Design review of an antibody Fv against a DUF4258 domain-containing protein

A lysine at the end of a strand, just before an alanine-glycine loop, marked the site addressed on this target, a DUF4258 domain-containing protein from the Patescibacteria group. Nothing was measured at the bench: all structures and effects on binding were computed predictions.

Target sequence: MFYFTKYAENKFDILNKHKVFFRREQVEDAVACPDKQGRKAGLLTAEKDGVKVIYKKEEGVIKIITFYPVKNV

Starting design: VH: QVQLVQSGAEVKKPGASVKVSCKAFGYTFTVYLIHWVRQAPGQGLEWVGWILNHDDDTNYAQKFQGRVTMTRDTSISTAYMELSRLRSDDTAVYYCAREDLDSDDSVIWGQGTMVTVSS VL: DIQMTQSPSSVSASVGDRVTIACRASESVGENLNWYQQRPGKAPQLLIYAASNLASGVPSRFSGSGSGTDFTLTINSLQPEDFATYYCQQEDEYEDTFGGGTKLEIK

Predicted complex (target, then binder):
């Protein structure tokens, strides 16, 4: 169901170097059950619990392009 | 920090094609969109499309589908927009803009390229 | 597709005035609305994102509000450098759409 791009897979390590720790399940949950949703001309956004995810839907697959920390409040 | 520098002004005849370049200086390793936005003289902004920097994924406005091709050459940090079968109402300033997908508010614009289509 | 209507098309105001610019979408866009400033002869610059968030480096005299279909940009203490054209922009599932623009002239 979920496919992480090579860049998105590497984002876990990139963020860990800056003391930001997200689990794969958190990123997937933000997309599946978001607090906020958005659009970006052919891309989709989702926010939950301090993470924002940029993704695309392709024929039953959710392609995770990137994710980054945002404010919870 | 990143700057975008576009190729120089072009004068074309109807029916021709134009290819505008957008070169990035001051590289960062992020995922981003290169948007192309045009503005006819005295008119508002019109989105043409984008290309994603990490693959060949593109998204074109319906109006330009079939006439526009967006490409990139990562070895020289350059994006291109080619518009074919030009007509007089394609006369505009064409901007490239880089939107960083790893942040909420990072958009950097090129200086614009005037394309004039006249006989 | 979603049409964006800005009003007024132009406005004249004095330094120090409070100016409000409206943007209306033909159907709900939630909070997916950005504001751009374009000074004469320059490329546009992002001013407000997601309806109400100031872009980095934007003075606090600018504010955005609204959700759904009705949005406003407010300048609380107009400065000479605010002479520009302002565009709202929304991003739907398929493409970006800009409003027609509001030209702000300083008396």
């Amino acid at each position: 169901m979920f496919y992480f791009t090579k860049y998105a897979e590497n984002k876990f390590d990139i963020l860990n170097k800056h003391k930001v720790f997200f689990r794969r399940e958190q990123v997937e949950d933000a997309v599946a059950c978001p607090d906020k949703q958005g659009r970006k001309a052919g891309l989709l956004t989702a926010e939950k619990d301090g993470v924002k995810v940029i993704y695309k839907k392709e024929e039953g697959v959710i392609k995770i392009i990137t994710f980054y920390p945002v404010k919870n409040v | 920090q990143v700057q975008l520098v576009q190729s120089g002004a072009e004068v074309k005849k109807p029916g021709a094609s134009v290819k505008v370049s957008c070169k990035a200086f001051g590289y960062t390793f992020t995922v981003y969109l290169i948007h192309w936005v045009r503005q006819a003289p005295g008119q508002g902004l019109e989105w043409v499309g984008w290309i994603l920097n990490h693959d060949d994924d593109t998204n074109y406005a319906q109006k330009f589908q079939g006439r526009v091709t967006m490409t990139r050459d990562t070895s020289i940090s350059t994006a291109y927009m080619e518009l074919s079968r030009l007509r007089s109402d394609d006369t505009a300033v064409y901007y490239c803009a880089r939107e960083d997908l790893d942040s909420d508010d990072s958009v950097i614009w090129g200086q614009g390229t005037m394309v004039t289509v006249s006989s | 597709d979603i049409q964006m209507t800005q009003s007024p098309s132009s406005v004249s105001a004095s330094v120090g005035d409070r100016v409000t610019i409206a943007c209306r979408a033909s159907e709900s866009v939630g909070e997916n609305l950005n504001w751009y400033q374009q000074r004469p002869g320059k490329a546009p610059q992002l001013l407000i994102y997601a309806a109400s968030n100031l872009a980095s480096g934007v003075p606090s005299r600018f504010s955005g509000s609204g959700s759904g279909t009705d949005f406003t940009l407010t300048i609380n203490s107009l400065q000479p450098e605010d002479f520009a054209t302002y565009y709202c922009q929304q991003e739907d599932e398929y493409e970006d759409t800009f409003g027609g623009g509001t030209k702000l002239e300083i008396k």

Binder residues carry the prefix HC (heavy chain) or LC (light chain), and residues without a prefix belong to the target. Numbering is sequential along each chain and follows no antibody scheme.

In the starting model that lysine, K40, formed salt bridges with HC E99 and LC E91 and lay against HC L101. The adjoining loop, A41 and G42, made backbone hydrogen bonds with CDR-H2 and CDR-L3. CDR-H1 rested on the helix residue Y7, while aspartates in CDR-H2 and CDR-H3 paired with K11, K52, K56 and K63.

1. Relative to the starting design, HC F29R/L101D/D104Y with LC E91Q made the Fv a far poorer predicted binder. The original residues had touched Y7, flanked K40 and paired with K52. The candidate could not be placed reliably, so its contacts were unknown. Removing acidic partners of both K40 and K52 was a plausible cause, but no substitution was isolated.

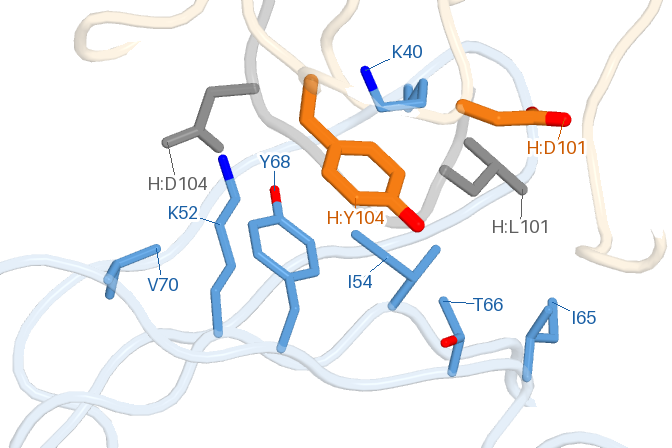
HC D104Y and L101D, laid onto the earlier pose near target K40, K52 and Y68, with old side chains gray, new ones orange and target residues blue. In every panel, a dashed line is a polar contact in that particular model; the text goes by what most predictions agree on, which may be fewer bonds.

2. Taken on its own, LC D92F appeared to disfavor modelled binding. The aspartate in CDR-L3 had made a backbone-to-backbone hydrogen bond with A41, whereas the phenylalanine leaned on R39. The neighboring bond from LC E93 to G42 also disappeared, as did contacts from HC W47 and HC S103. The new packing probably did not repay the loosened hold on the target loop.

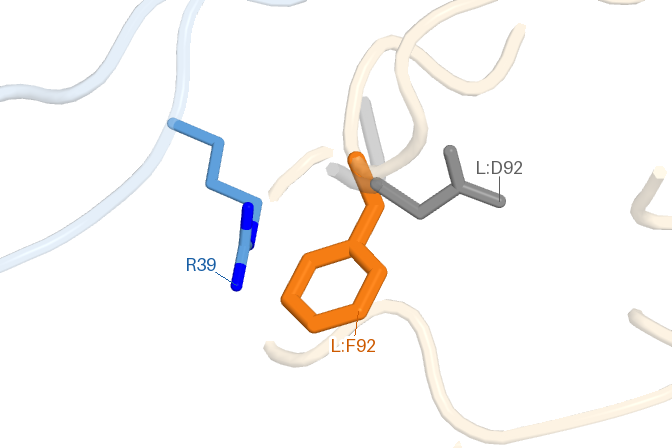
LC D92F beside target R39.

3. The model suggested that HC H54F/E99D with LC E91Y/E93S left recognition about the same. HC F54 kept the histidine's contact with Y7, and HC D99 kept the salt bridge to K40. LC Y91 gave up its own bridge but still lay along K40 and added a backbone bond to A41, while LC S93 lost the bond to G42. Gains and losses may have cancelled, and the starting design was retained.

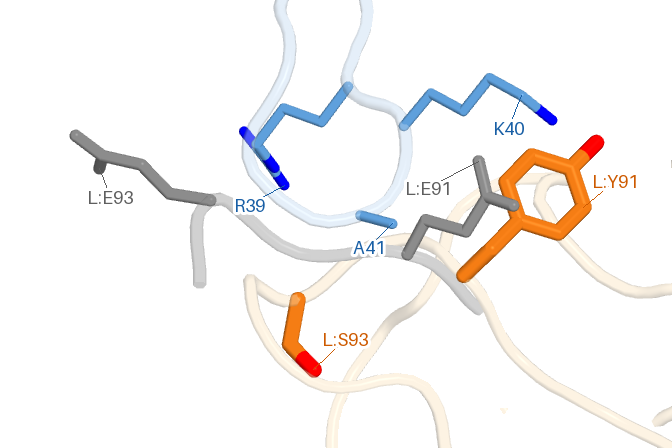
LC E91Y/E93S with target R39, K40 and A41.

4. Placed in the starting design, HC T30V/D57Y/N59L with LC Y94W seemed highly unfavorable to predicted binding. HC D57 had paired with K56 and HC N59 had bonded to the A41 backbone, while the other two positions only grazed the target. No dependable pose emerged. The loss of those polar CDR-H2 contacts, or the added bulk, could have been responsible.

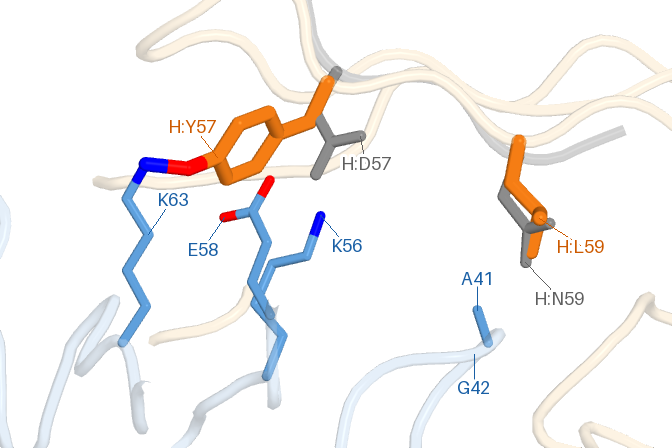
HC D57Y/N59L near target A41, G42, K56, E58 and K63.

5. For the HC V31P/E99D candidate, the interface was predicted to bind better. Proline in CDR-H1 kept the valine's contacts with Y7 and T66 and also reached I65, suggesting that its compact ring suited this largely nonpolar patch. The shorter acid at HC 99 still paired with K40. HC W50 gained packing against A41 and HC L101 against L43, although HC S103 lost its backbone bond to Y68. Both substitutions were carried forward, their separate shares unknown.

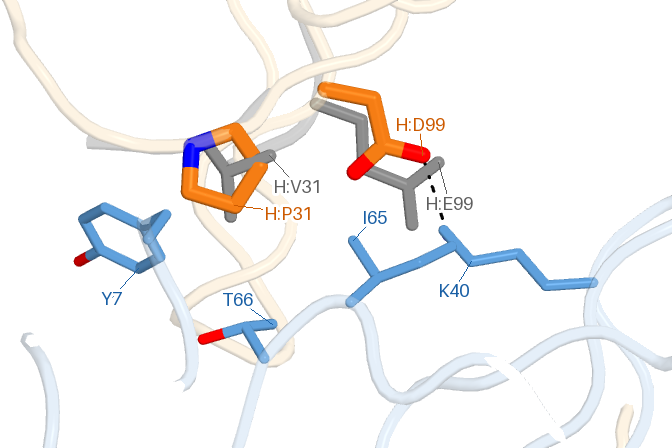
HC V31P/E99D with target Y7, K40, I65 and T66.

6. Relative to the best design so far, HC N59S/L101V gave a much weaker binder in the model. HC S59 lost the asparagine's bond to A41. HC L101 had nestled against K40, L43 and I54, but the valine made a backbone bond to K11 instead, and HC P31 came away from Y7, I65 and T66. The two shorter side chains apparently failed to hold the Fv in its earlier position.

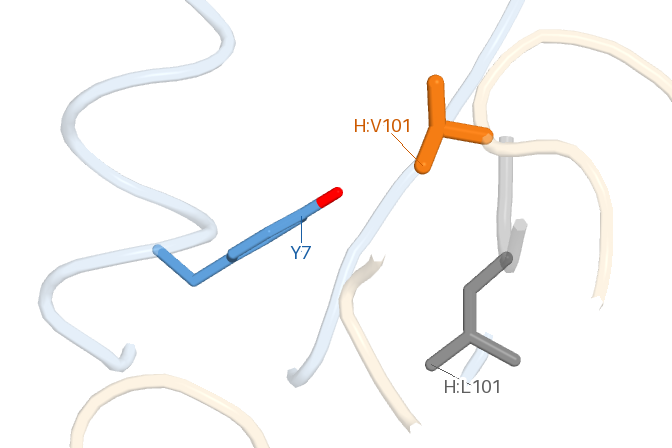
HC L101V and target Y7, with the old binder laid onto the new pose.

7. Taken as a pair, HC D55E/D104S appeared to disfavor computed binding. HC E55 preserved the salt bridge to K63 and added a contact with T5. HC S104 still hydrogen-bonded to Y68, but no longer packed against its ring or paired with K52. That made the serine the likelier cause, though it was not tested alone.

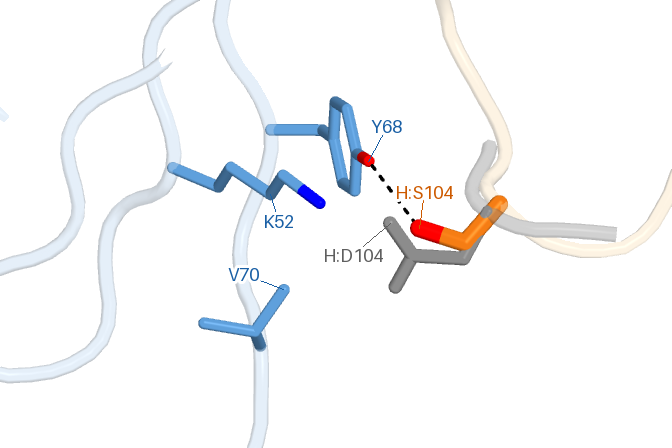
HC D104S beside target K52, Y68 and V70.

8. The model suggested that HC L33V/H54F with LC D92W/D96Y enhanced recognition. LC W92 exchanged a backbone bond with A41 for one with R39 and lay against that arginine, a common partner for an indole ring. LC Y96 packed against A41 and bonded to its backbone, where the aspartate had hardly reached. HC 33 moved its contact from L43 to A41, and HC 54 from Y7 to I65. Elsewhere, HC T30 met Y7, HC D55 paired with K56 and LC Y94 met G42, while HC W47 and HC W50 lost contacts. Closer coverage of R39 through G42 may have explained the gain, and all four substitutions were carried forward together.

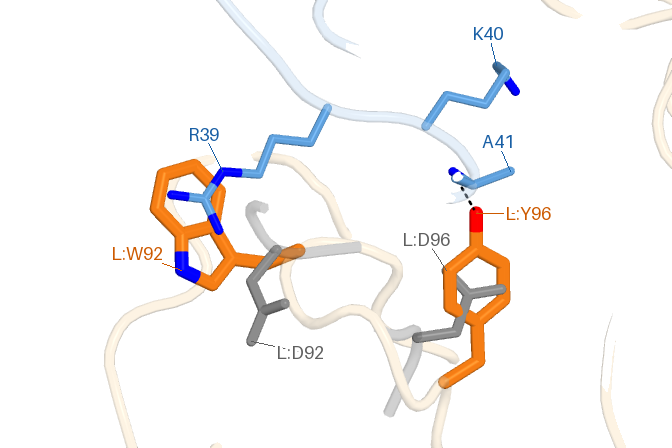
LC D92W/D96Y with target R39, K40 and A41.

9. In the best design so far, HC D104P seemed unfavorable to predicted binding. Proline stayed against Y68 but could supply neither the hydrogen bond to it nor the salt bridge to K52. Serine had lost the same bridge, which suggested that the negative charge mattered at this position.

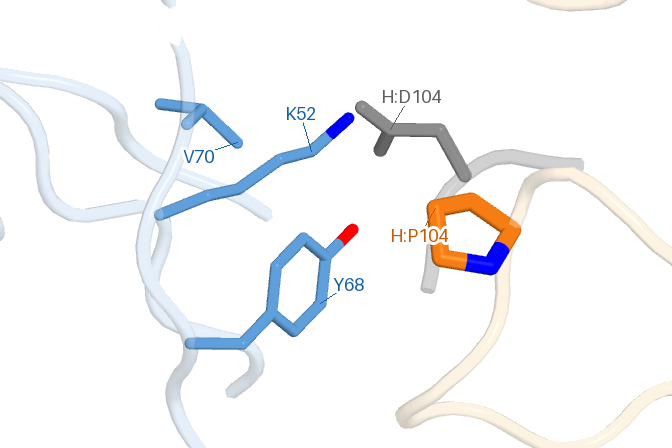
HC D104P next to target K52, Y68 and V70.

10. With HC P31M/D57H/L101E and LC Y94T, the interface was expected to bind far worse. The replaced residues had covered the Y7 patch, paired with K56, rested on K40 and L43, and touched G42. The model found no trustworthy pose. A charge placed beside nonpolar L43 was one possible cost among several.

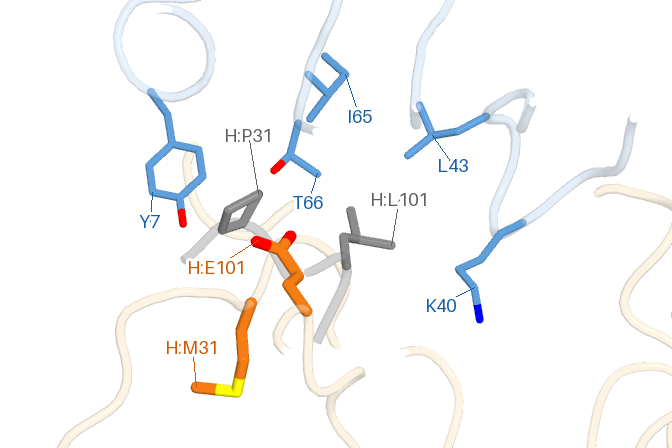
HC L101E and P31M, laid onto the earlier pose near target Y7, K40, L43, I65 and T66.

11. Compared with the best design so far, HC D102F/S103A made a far poorer predicted binder. HC D102 had hydrogen-bonded to Y7 and T66 and paired with K11, linking the target's helix and strand, whereas HC S103 only brushed Y68. The new pose was uncertain, but a phenyl ring cannot make those polar bonds, so suspicion fell mainly on HC 102.

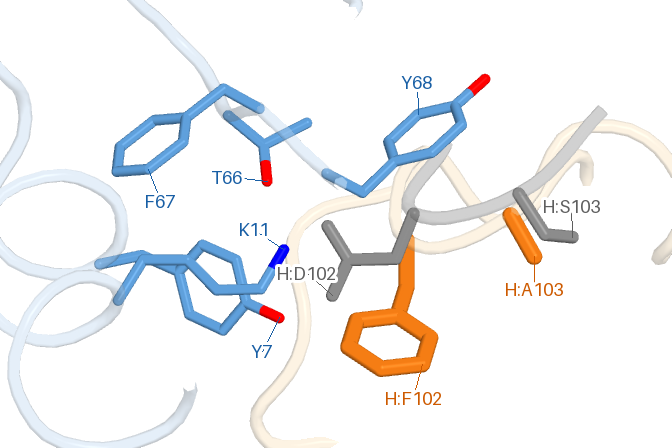
HC D102F/S103A among target Y7, K11, T66 and Y68.

12. Taken together, HC D102E/S103I appeared to disfavor modelled binding. Glutamate kept the bonds to K11 and T66 but lost Y7, and the isoleucine only skimmed K40. The pose shifted, parting HC T30 from Y7, HC P31 from I65 and HC V33 from A41. Side-chain length probably mattered at HC 102 as well as charge, although the isoleucine may have contributed.

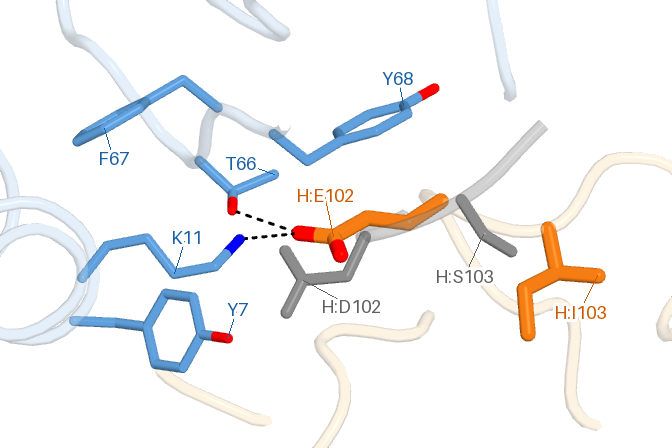
HC D102E/S103I among target Y7, K11, T66 and Y68.

13. The model suggested that HC L101I hindered recognition. Leucine had touched both K40 and L43, while isoleucine reached only K40. Since the two are equal in size and similarly nonpolar, the result pointed to shape: branching nearer the backbone seemed to fit this space less well.

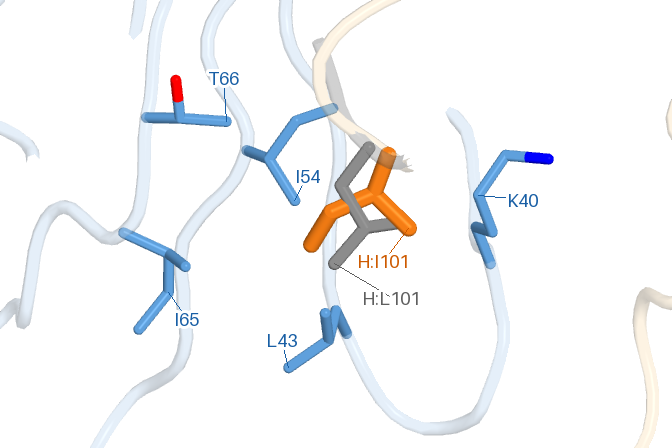
HC L101I with target K40, L43, I54, I65 and T66.

14. Introduced into the best design so far, HC P31A/L52F/S103T with LC N32H seemed strongly unfavorable to computed binding. HC A31 stayed on Y7 and T66 but lost I65, which HC F52 now touched while HC F54 moved to Y7. LC H32 rested on G38 without the asparagine's bond to R39, and HC D55 lost K56. New backbone bonds from HC A31 to Y7 and HC T103 to K40 evidently did not compensate, and no single cause stood out.

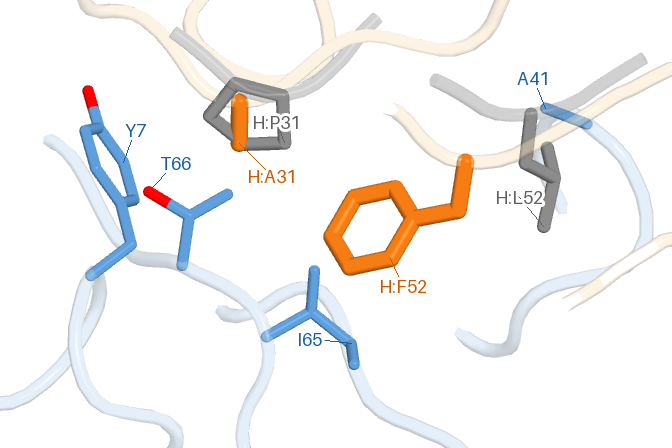
HC P31A/L52F near target Y7, A41, I65 and T66.

15. For the candidate with HC D99R and LC E31D, the interface was predicted to bind far worse. Arginine put a positive charge beside K40 in place of a salt bridge, and LC E91 lost its bridge to that lysine too. New pairings of HC D104 with K40 and LC D31 with K36 did not rescue it. Repulsion at K40 was the most likely explanation.

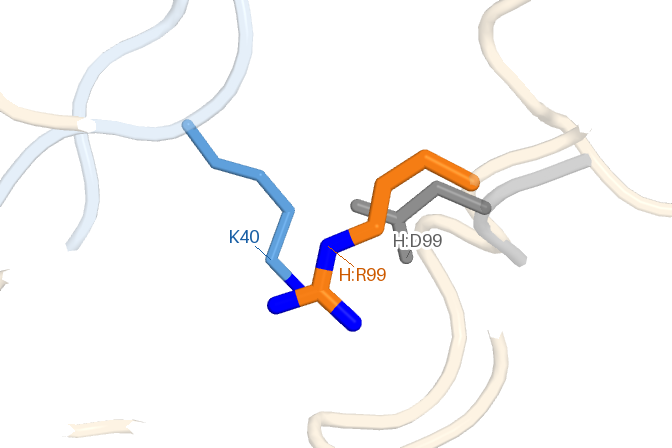
HC D99R beside target K40.

16. Relative to the best design so far, HC F29S/S103N gave a roughly equivalent predicted binder. Before and after, HC 29 made only glancing contact with Y7, and HC 103 with Y68. Both positions seemed peripheral in this design, and neither substitution was kept.

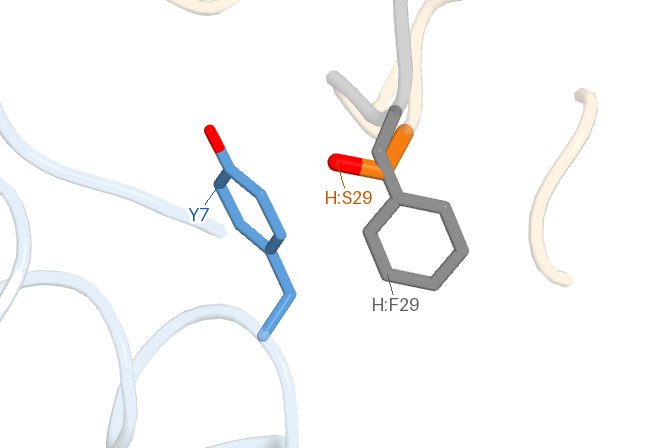
HC F29S near target Y7.

17. Taken on its own, LC Y94K appeared to favor modelled binding. Lysine lay against G42 just as tyrosine had and formed no new salt bridge, so the contacts did not explain the improvement. The substitution was carried forward.

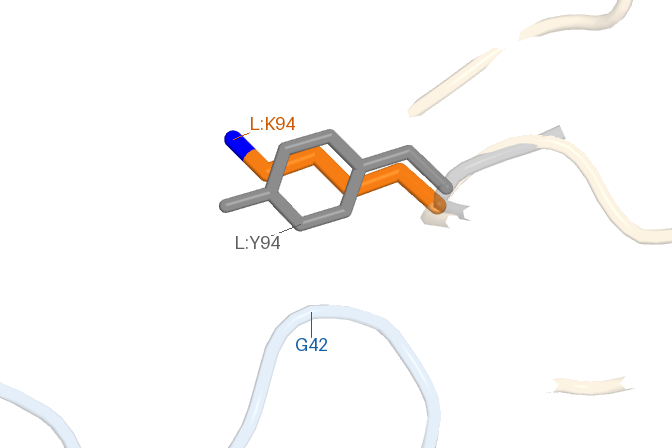
LC Y94K beside target G42.

18. The model suggested that HC F29I/D57Y/D102M with LC K94M severely hindered recognition. HC F29 and HC D57 had been at the margin of the interface by then, and LC K94 had rested on G42. No reliable pose was obtained. Methionine could not reproduce the bonds from HC D102 to Y7, K11 and T66, a likely but unisolated cause.

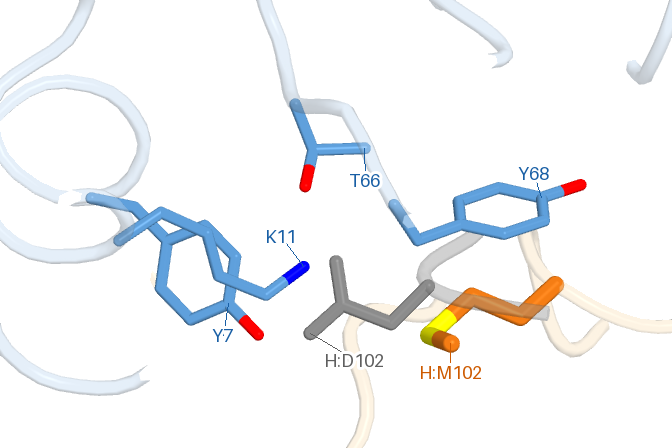
HC D102M among target Y7, K11, T66 and Y68.

The best design overall was candidate 17, which carried HC V31P/L33V/H54F/E99D and LC D92W/Y94K/D96Y. It was predicted to bind far better than the starting design, and its interface was modelled with confidence.

Final design: VH: QVQLVQSGAEVKKPGASVKVSCKAFGYTFTPYVIHWVRQAPGQGLEWVGWILNFDDDTNYAQKFQGRVTMTRDTSISTAYMELSRLRSDDTAVYYCARDDLDSDDSVIWGQGTMVTVSS VL: DIQMTQSPSSVSASVGDRVTIACRASESVGENLNWYQQRPGKAPQLLIYAASNLASGVPSRFSGSGSGTDFTLTINSLQPEDFATYYCQQEWEKEYTFGGGTKLEIK

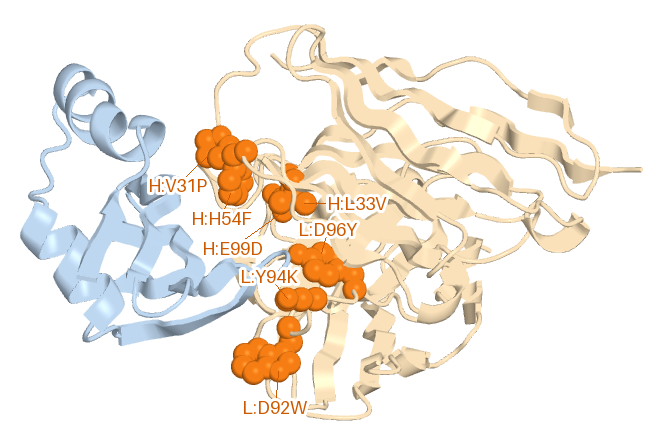
The final complex, with the target pale blue, the binder pale orange and the side chains that differ from the start as orange spheres.

The predictions favored a binder that met the target's lysines with acids, especially from CDR-H3. That meant an acid at HC 99 for K40, aspartate at HC 102 for K11, Y7 and T66, and aspartate at HC 104 for K52 and Y68. Leucine was preferred at HC 101, where it spanned K40 and L43. LC E91 and HC D55 added bridges to K40 and K56, although the former was replaced without net cost in one combination.

Around those charges, the predictions favored close packing: proline at HC 31 against Y7, I65 and T66, phenylalanine at HC 54 against L43 and I65, and HC V33, LC W92 and LC Y96 around R39 and A41. These were supported only in combination, whereas lysine outperformed tyrosine at LC 94 on its own. HC 29 and HC 103 tolerated small polar residues. The predictions argued against a positive charge at HC 99, a longer or nonpolar residue at HC 102, a neutral one at HC 104, beta-branched or acidic residues at HC 101, and giving up hydrogen bonds to the backbone of R39 through G42 without replacing them.